The target is a zinc finger CGNR domain-containing protein from Enterobacterales.

Target sequence: MSLHSTPTGPLFLADHPALDFINSVAQAGGEPHDAWQSDEDVLRWLVQAGLAAGHAAAAAPGGLLHQARQLRDTLRVLVAQKKAGRTPDVTPLNRALAAAGGCNQLITGEDGALHITRVYPEQTPAALLGPVAERAASLLAEGDFARVRECEHPECTLWFYDQTKAHRRRWCSMALCGNRAKVARFRQQQK

Starting minibinder sequence: NEVDALIRELSRRYGLDPDDLRVVYRFLYRQSGGNERRALKNLRFLASVFSSREAWLAFVRMAAQ

Folding the sequences together gives this model.
Amino acid sequence: MSLHSTPTGPLFLADHPALDFINSVAQAGGEPHDAWQSDEDVLRWLVQAGLAAGHAAAAAPGGLLHQARQLRDTLRVLVAQKKAGRTPDVTPLNRALAAAGGCNQLITGEDGALHITRVYPEQTPAALLGPVAERAASLLAEGDFARVRECEHPECTLWFYDQTKAHRRRWCSMALCGNRAKVARFRQQQK
Amino acid sequence: NEVDALIRELSRRYGLDPDDLRVVYRFLYRQSGGNERRALKNLRFLASVFSSREAWLAFVRMAAQ
Repeated sequence: MSLHSTPTGPLFLADHPALDFINSVAQAGGEPHDAWQSDEDVLRWLVQAGLAAGHAAAAAPGGLLHQARQLRDTLRVLVAQKKAGRTPDVTPLNRALAAAGGCNQLITGEDGALHITRVYPEQTPAALLGPVAERAASLLAEGDFARVRECEHPECTLWFYDQTKAHRRRWCSMALCGNRAKVARFRQQQK
Repeated sequence: NEVDALIRELSRRYGLDPDDLRVVYRFLYRQSGGNERRALKNLRFLASVFSSREAWLAFVRMAAQ
């Protein structure tokens, strides 16, 4: 993959669905690329992200692209606010959560353990975005923001959640940014 | 001066105060660790991504804290 161009498909590199959602528009050395061009692109993205499994055959409702882009902008601001040590203005996210509706459901996992999950049974744009809004709220409330990081490559805009034990992840991926930085360091050391 | 040109365009496009957009640039500059190229790239990225005055005002308020 060329580090002089942004990948053309959706990116699932962040290890967190709310950050993957933010990264659906990204720049990694070239021009910015938005993975979404239609309502159907957003629904497909939600299914690929594991956030809309029960909706794989449904037609995308009108307005989904517009609302998804608004939520993406909102989440970008909130993550930036929290990362900067600022007080996030949570009102727009709370509006998205309220519009999504939803209810708690008690489910039995594969191991027999009980889990509470929130389900969004309606097919409106707001309901379809409910799982993303919920994951974002959980990230903001419960996430370790020392682990919420931007890629260190200067030409990259991607965010990720660093799941490593040593908190040493510097790059969105080795394929996009890590190998370029690694090659540059090796050449410097050869001198 | 590329920063100034972009700020003028965003101010005109969205009816934003140029001084507020300079606050945004200074925030991006600090977040980049003082890297002007990265700060300008990030401002350009936001300009290509944010599609409403409302998104910009929210970011301005955050940057001004």

All structures and effects on binding described here come from computational prediction, not laboratory measurement.

## Trial 1: F27Y+L46Y+A55S

In the starting binder, Phe27 rests against target Ala84 and Arg86, Leu46 grazes target Arg76, and Ala55 meets target Asp73. The variant's predicted affinity is higher, and it becomes the baseline. Tyr46 packs against Arg76 and Ser55 hydrogen-bonds to Asp73, while Tyr27 keeps only Arg86. A ring beside arginine and a hydroxyl beside aspartate plausibly help, although their contributions cannot be separated.

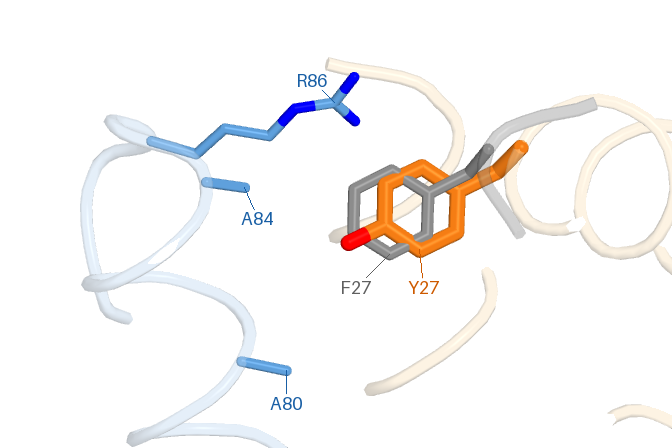
F27Y beside target Ala80, Ala84 and Arg86, with the old side chain gray, the new one orange and target residues blue. The close-ups each come from a single predicted structure, whose polar contacts are dashed; some don't hold up in repeat predictions, and the text doesn't count them.

## Trial 2: L43F+S48G+R53E

Binder Ser48, in helix 3, brushes target Pro32, whereas Leu43 and Arg53 have no lasting partner on the target. Predicted binding holds steady, and the baseline stays. None of the new residues engages the target, suggesting that the light Pro32 contact is dispensable.

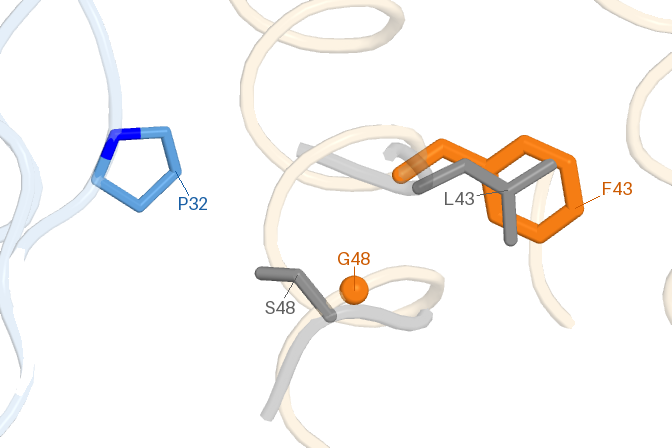
S48G and L43F, shown with target Pro32.

## Trial 3: R13K+E36L+V49I

Val49 in binder helix 3 leans on target Val25, while binder Arg13 and Glu36 make no sustained contact. The computed outcome is strongly positive for binding, and all three replacements are carried forward. Ile49 reaches target Arg76 as well as Val25, while Lys13 and Leu36 remain unengaged. Fuller packing by isoleucine's extra carbon is a likely explanation, though it is not tested alone.

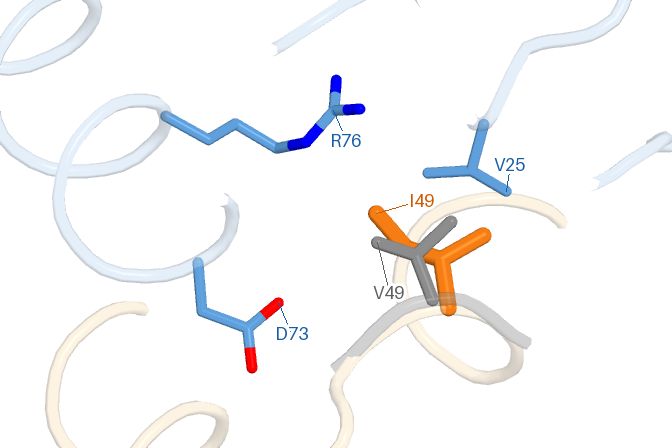
V49I with target Val25, Asp73 and Arg76.

## Trial 4: Q31M+R37E+S48G

Binder Arg37, in helix 3, forms a salt bridge with target Glu155; Gln31 and Ser48 skim target Ala84 and Pro32, respectively. The prediction points to little change in affinity, so the baseline is retained. Met31 packs against Ala84, and Glu37 trades the bridge for contact with target Pro154. Either that bridge matters little, or gains such as a new one between binder Lys13 and target Glu31 compensate.

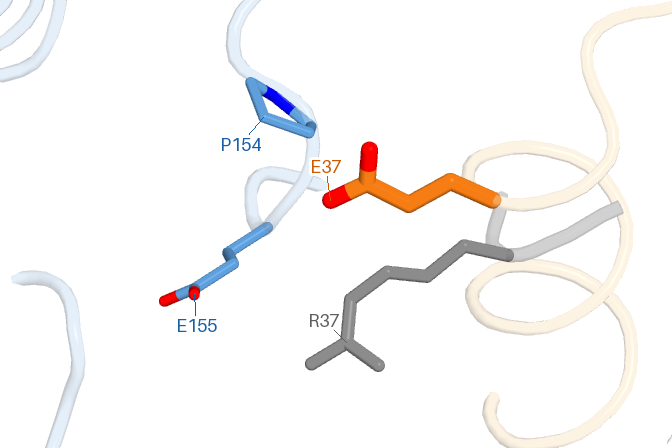
R37E beside target Pro154 and Glu155.

## Trial 5: K41D+Y46W+F50Y

Binder Lys41 lies against target Gln27 and Glu155 and hydrogen-bonds to the target backbone at Pro154 and Cys156. Binder Tyr46 and the loop residue Phe50 both meet target Arg76, with Phe50 also covering Asp73. Predicted affinity is far lower than the baseline's, and the variant is dropped. It cannot be placed reliably on the target, so its contacts are unknown. Aspartate may be repelled by Glu155, or the enlarged aromatics may crowd Arg76.

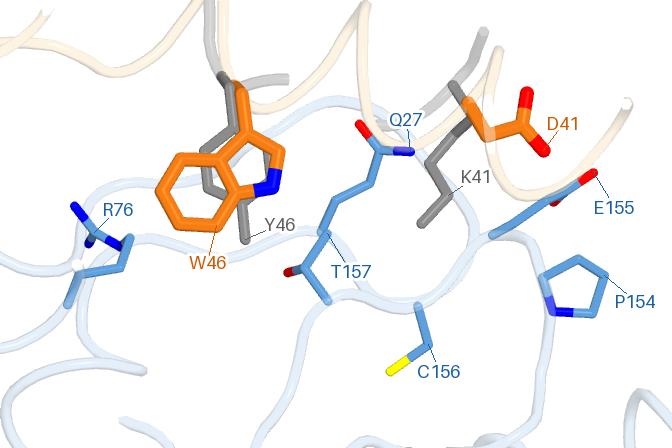
K41D and Y46W with target Gln27, Arg76 and Pro154 through Thr157.

## Trial 6: V3A+P18E+Y25F

Val3 in binder helix 1, and Pro18 and Tyr25 in helix 2, have no persistent target contact. Modelled binding is essentially unchanged, and the baseline stands. The new residues also find no partner, as expected of positions outside the interface.

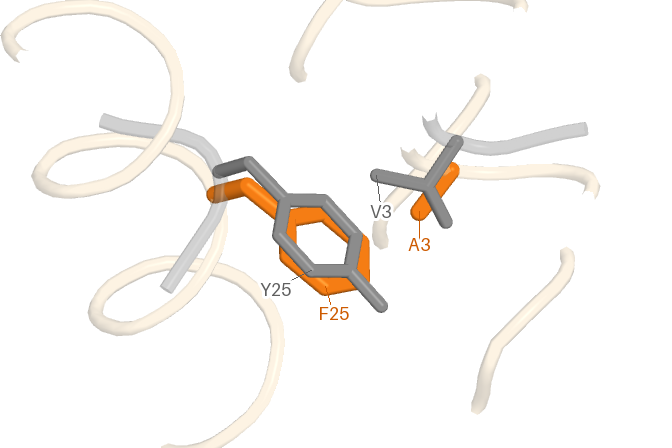
V3A and Y25F, with no target residue near enough to draw.

## Trial 7: L28F+R30E+S48G

Arg30 in binder helix 2 holds a positive charge near target Arg86. Binder Leu28 is unengaged, and Ser48 brushes target Pro32. The computed effect on binding is positive, making this the new baseline. Glu30 forms no stable contact, so it may help simply by relieving repulsion; Phe28 and Gly48 add no contacts. Elsewhere, binder Tyr46 gains a hydrogen bond to target Arg76 and binder Lys13 pairs with target Glu31, which may also contribute.

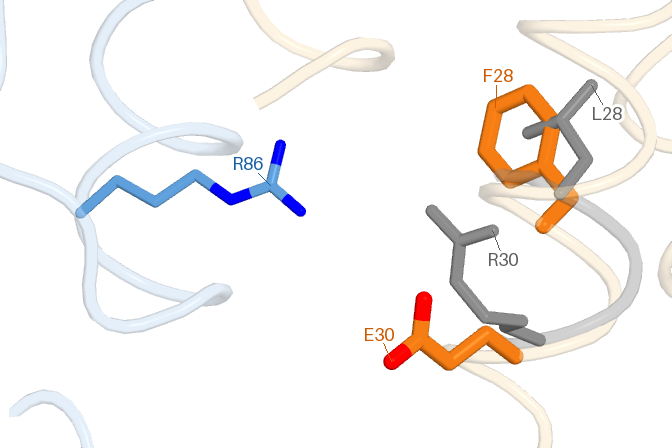
R30E and L28F, shown with target Arg86.

## Trial 8: Y27F+R37E+M62A

Binder Tyr27 touches target Arg86, Arg37 engages target Pro154 and Glu155, and Met62 in helix 4 lies across target Gln81 and Arg86. The prediction suggests no real shift in affinity, and the baseline remains. Phe27 adds target Ala84, Glu37 loses the salt bridge, and Ala62 keeps Gln81 and a backbone hydrogen bond to Arg86. That bond needs no particular side chain, which may explain why shortening is tolerated.

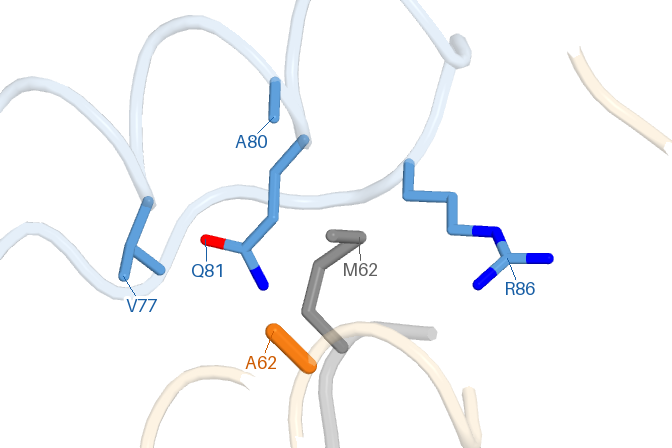
M62A among target Val77, Ala80, Gln81 and Arg86.

## Trial 9: R37Y+F59M+A63E

Binder Arg37 contacts target Pro154 and Glu155; in helix 4, Phe59 sits on target Val77 and Ala63 grazes target Arg86. The variant has far lower predicted affinity and is set aside. The new residues keep the same neighbours, without the salt bridge, but target Arg76 loses its hydrogen bond with binder Tyr46 and its packing with Phe50. Since earlier variants tolerate losing the bridge, disturbance around Arg76 seems the likelier cause.

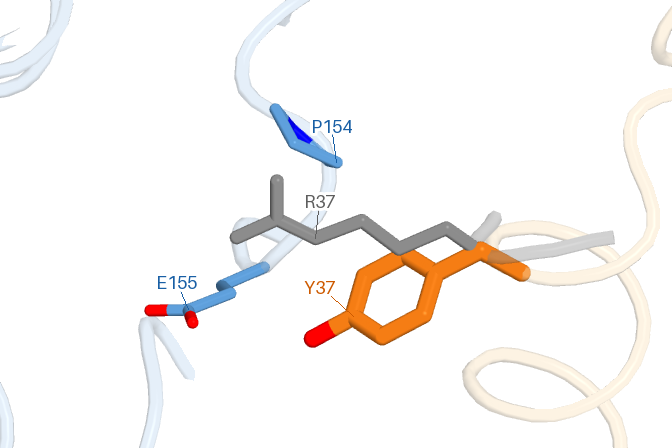
R37Y beside target Pro154 and Glu155.

## Trial 10: R37M+N42Y+F50H

Binder Arg37 pairs with target Glu155, Asn42 has no regular partner, and Phe50 covers target Asp73 and Arg76. Predicted binding worsens sharply, leaving the baseline in place. Tyr42 hydrogen-bonds to target Glu150 and meets Thr157, but Met37 disengages, His50 only skims Asp73, and binder Tyr46 loses its hydrogen bond. The smaller, more polar histidine probably cannot supply phenylalanine's packing, although the other replacements may share responsibility.

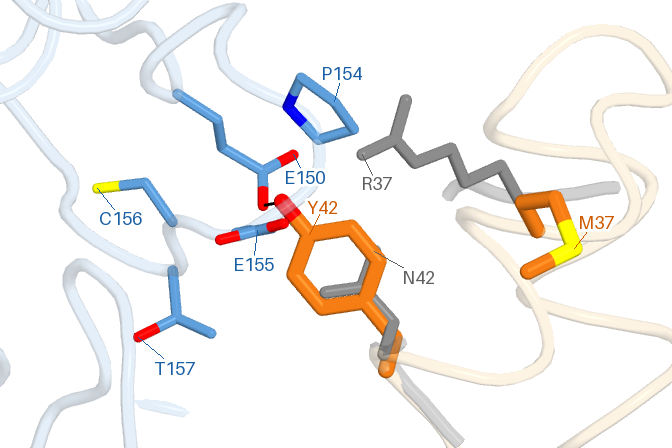
N42Y and R37M with target Glu150 and Pro154 through Thr157.

## Trial 11: Y27E+I49A+S51Y

Binder Tyr27 rests on target Arg86, and Ile49 on target Val25, Pro32 and Arg76. Ser51, in the binder loop, touches target Arg69 and hydrogen-bonds to Asp73. The computed outcome is flat for binding, and nothing is adopted. Ala49 gives up most of its packing, but Glu27 forms a salt bridge with Arg86, and Tyr51 hydrogen-bonds to target His66 while keeping its backbone bond to Asp73. Gains and losses may cancel.

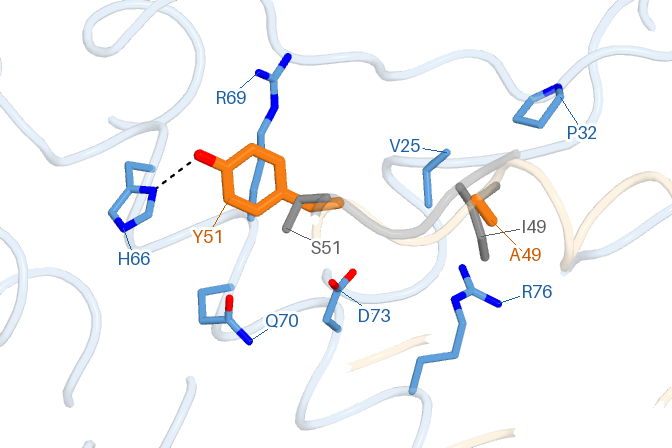
S51Y and I49A with target residues including Val25, Pro32, His66, Arg69 and Asp73.

## Trial 12: R44Q+F45W+S51K

Binder Phe45 nestles among target Val25, Ala26, Gln27, Pro32 and Thr157. Arg44 lightly touches target Gln27 and Gly30, and Ser51 engages target Arg69 and Asp73. The prediction signals a large loss of affinity, and the baseline is kept. Trp45 retains the same partners, Gln44 has none, and binder Tyr46 loses its hydrogen bond. Lys51 forfeits the side-chain bond to Asp73 and brings positive charge near target Arg69 and Arg72. Repulsion is a plausible cause, though tryptophan's bulk cannot be excluded.

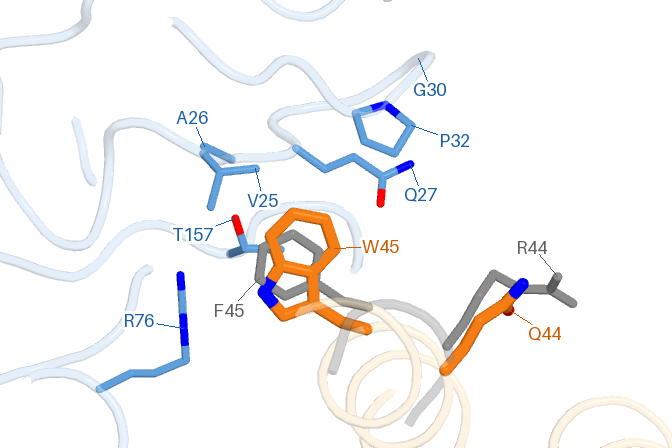
F45W and R44Q with target residues including Val25, Gln27, Gly30, Pro32 and Thr157.

## Trial 13: K41W+M62Q+Q65E

Binder Lys41 contacts target Glu155 and the Cys156 backbone, Met62 spans target Gln81 and Arg86, and the terminal Gln65 also meets Arg86. Predicted affinity is similar to that of the baseline, which is retained. Trp41 packs broadly and hydrogen-bonds to the target backbone at Gln27 and Glu155. Gln62 loses packing against Arg86, while Glu65 forms a salt bridge there. Position 41 apparently can do without positive charge when other contacts substitute.

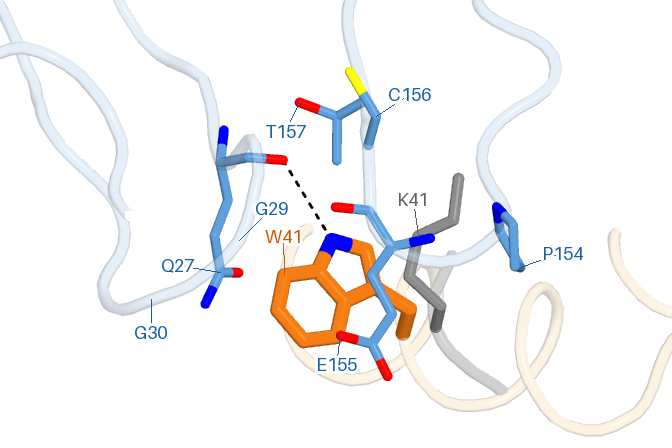
K41W with target Gln27, Gly29, Gly30 and Pro154 through Thr157.

## Trial 14: K41D+F45L+A63I

Binder Lys41 engages target Glu155 and Cys156, Phe45 fills the patch around target Val25 and Pro32, and Ala63 grazes target Arg86. Modelled binding worsens greatly, and the variant is discarded. Asp41 and Ile63 make only glancing contacts, Leu45 loses target Val25 and Gln27, and binder Tyr46 loses its hydrogen bond. An acid near Glu155 and an underfilled patch could both be responsible.

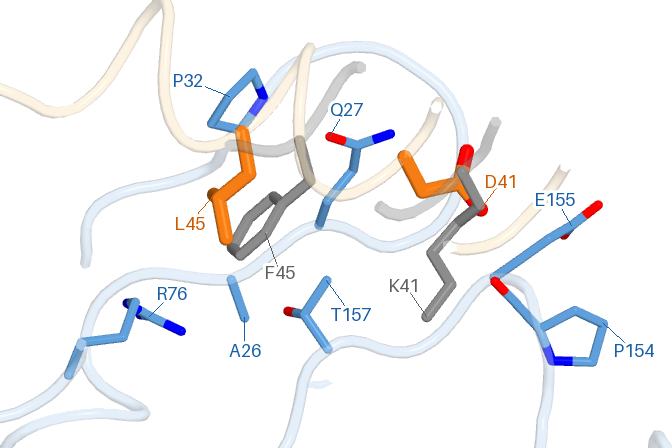
F45L and K41D with target residues including Ala26, Gln27, Pro32, Glu155 and Thr157.

## Trial 15: Y27F+F28H+S55A

Binder Tyr27 touches target Arg86, Phe28 has no target partner, and Ser55 hydrogen-bonds to target Asp73. The computed result is neutral for binding, so the baseline stays. Phe27 regains target Ala84, His28 is unengaged, and Ala55 keeps its packing without the hydrogen bond. Both hydroxyls appear dispensable, which indirectly points to Tyr46 as the useful replacement in trial 1.

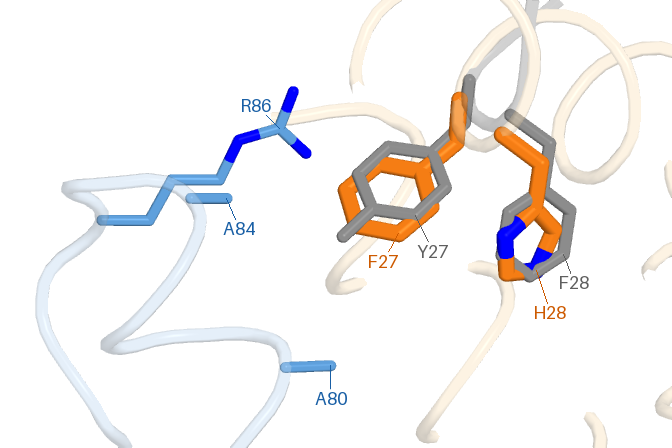
Y27F and F28H with target Ala80, Ala84 and Arg86.

## What the predictions favor

The best design is the trial 7 baseline, predicted to bind far better than the start through a confidently modelled interface. It carries R13K+F27Y+L28F+R30E+E36L+L46Y+S48G+V49I+A55S.

Final sequence: NEVDALIRELSRKYGLDPDDLRVVYRYFYEQSGGNLRRALKNLRFYAGIFSSRESWLAFVRMAAQ

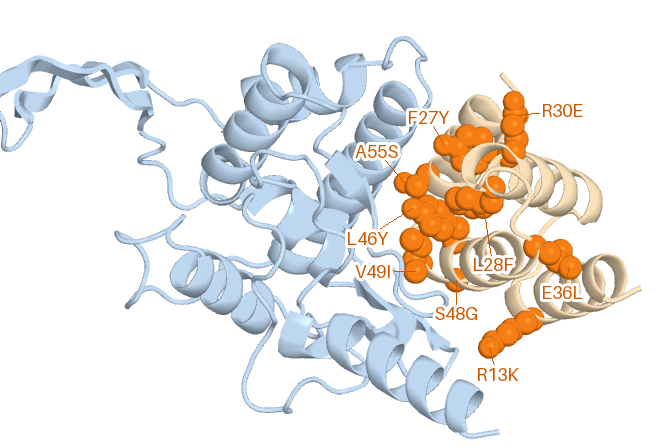
The final complex, with the target pale blue, the binder pale orange and side chains that differ from the start as orange spheres.

Because replacements come in groups, preferences at single positions are inferences. Binder helix 3 and the following loop carry the core of the interface. The predictions favor phenylalanine at 45 against the target strands, isoleucine at 49 unless other contacts compensate, and Tyr46 and Phe50 around target Arg76. Once the Tyr46 hydrogen bond appears, every variant with a large predicted loss lacks it. At position 51, uncharged hydrogen-bonding side chains suit the surface around target Arg69 and Asp73.

On one flank, binder Arg38 and Lys41 donate hydrogen bonds to the target backbone between Cys151 and Cys156, and a large donor such as tryptophan is also tolerated at 41. On the other, hydrophobic binder Phe59 covers target Val77, while neutral or acidic residues at 27, 30 and 65 suit target Arg86.

The predictions disfavor positive charge near target Arg69, Arg72 and Arg86, and aspartate at binder position 41. They also argue against combinations that resize Phe45, replace Phe59 or disturb the binder's aromatic pair around target Arg76.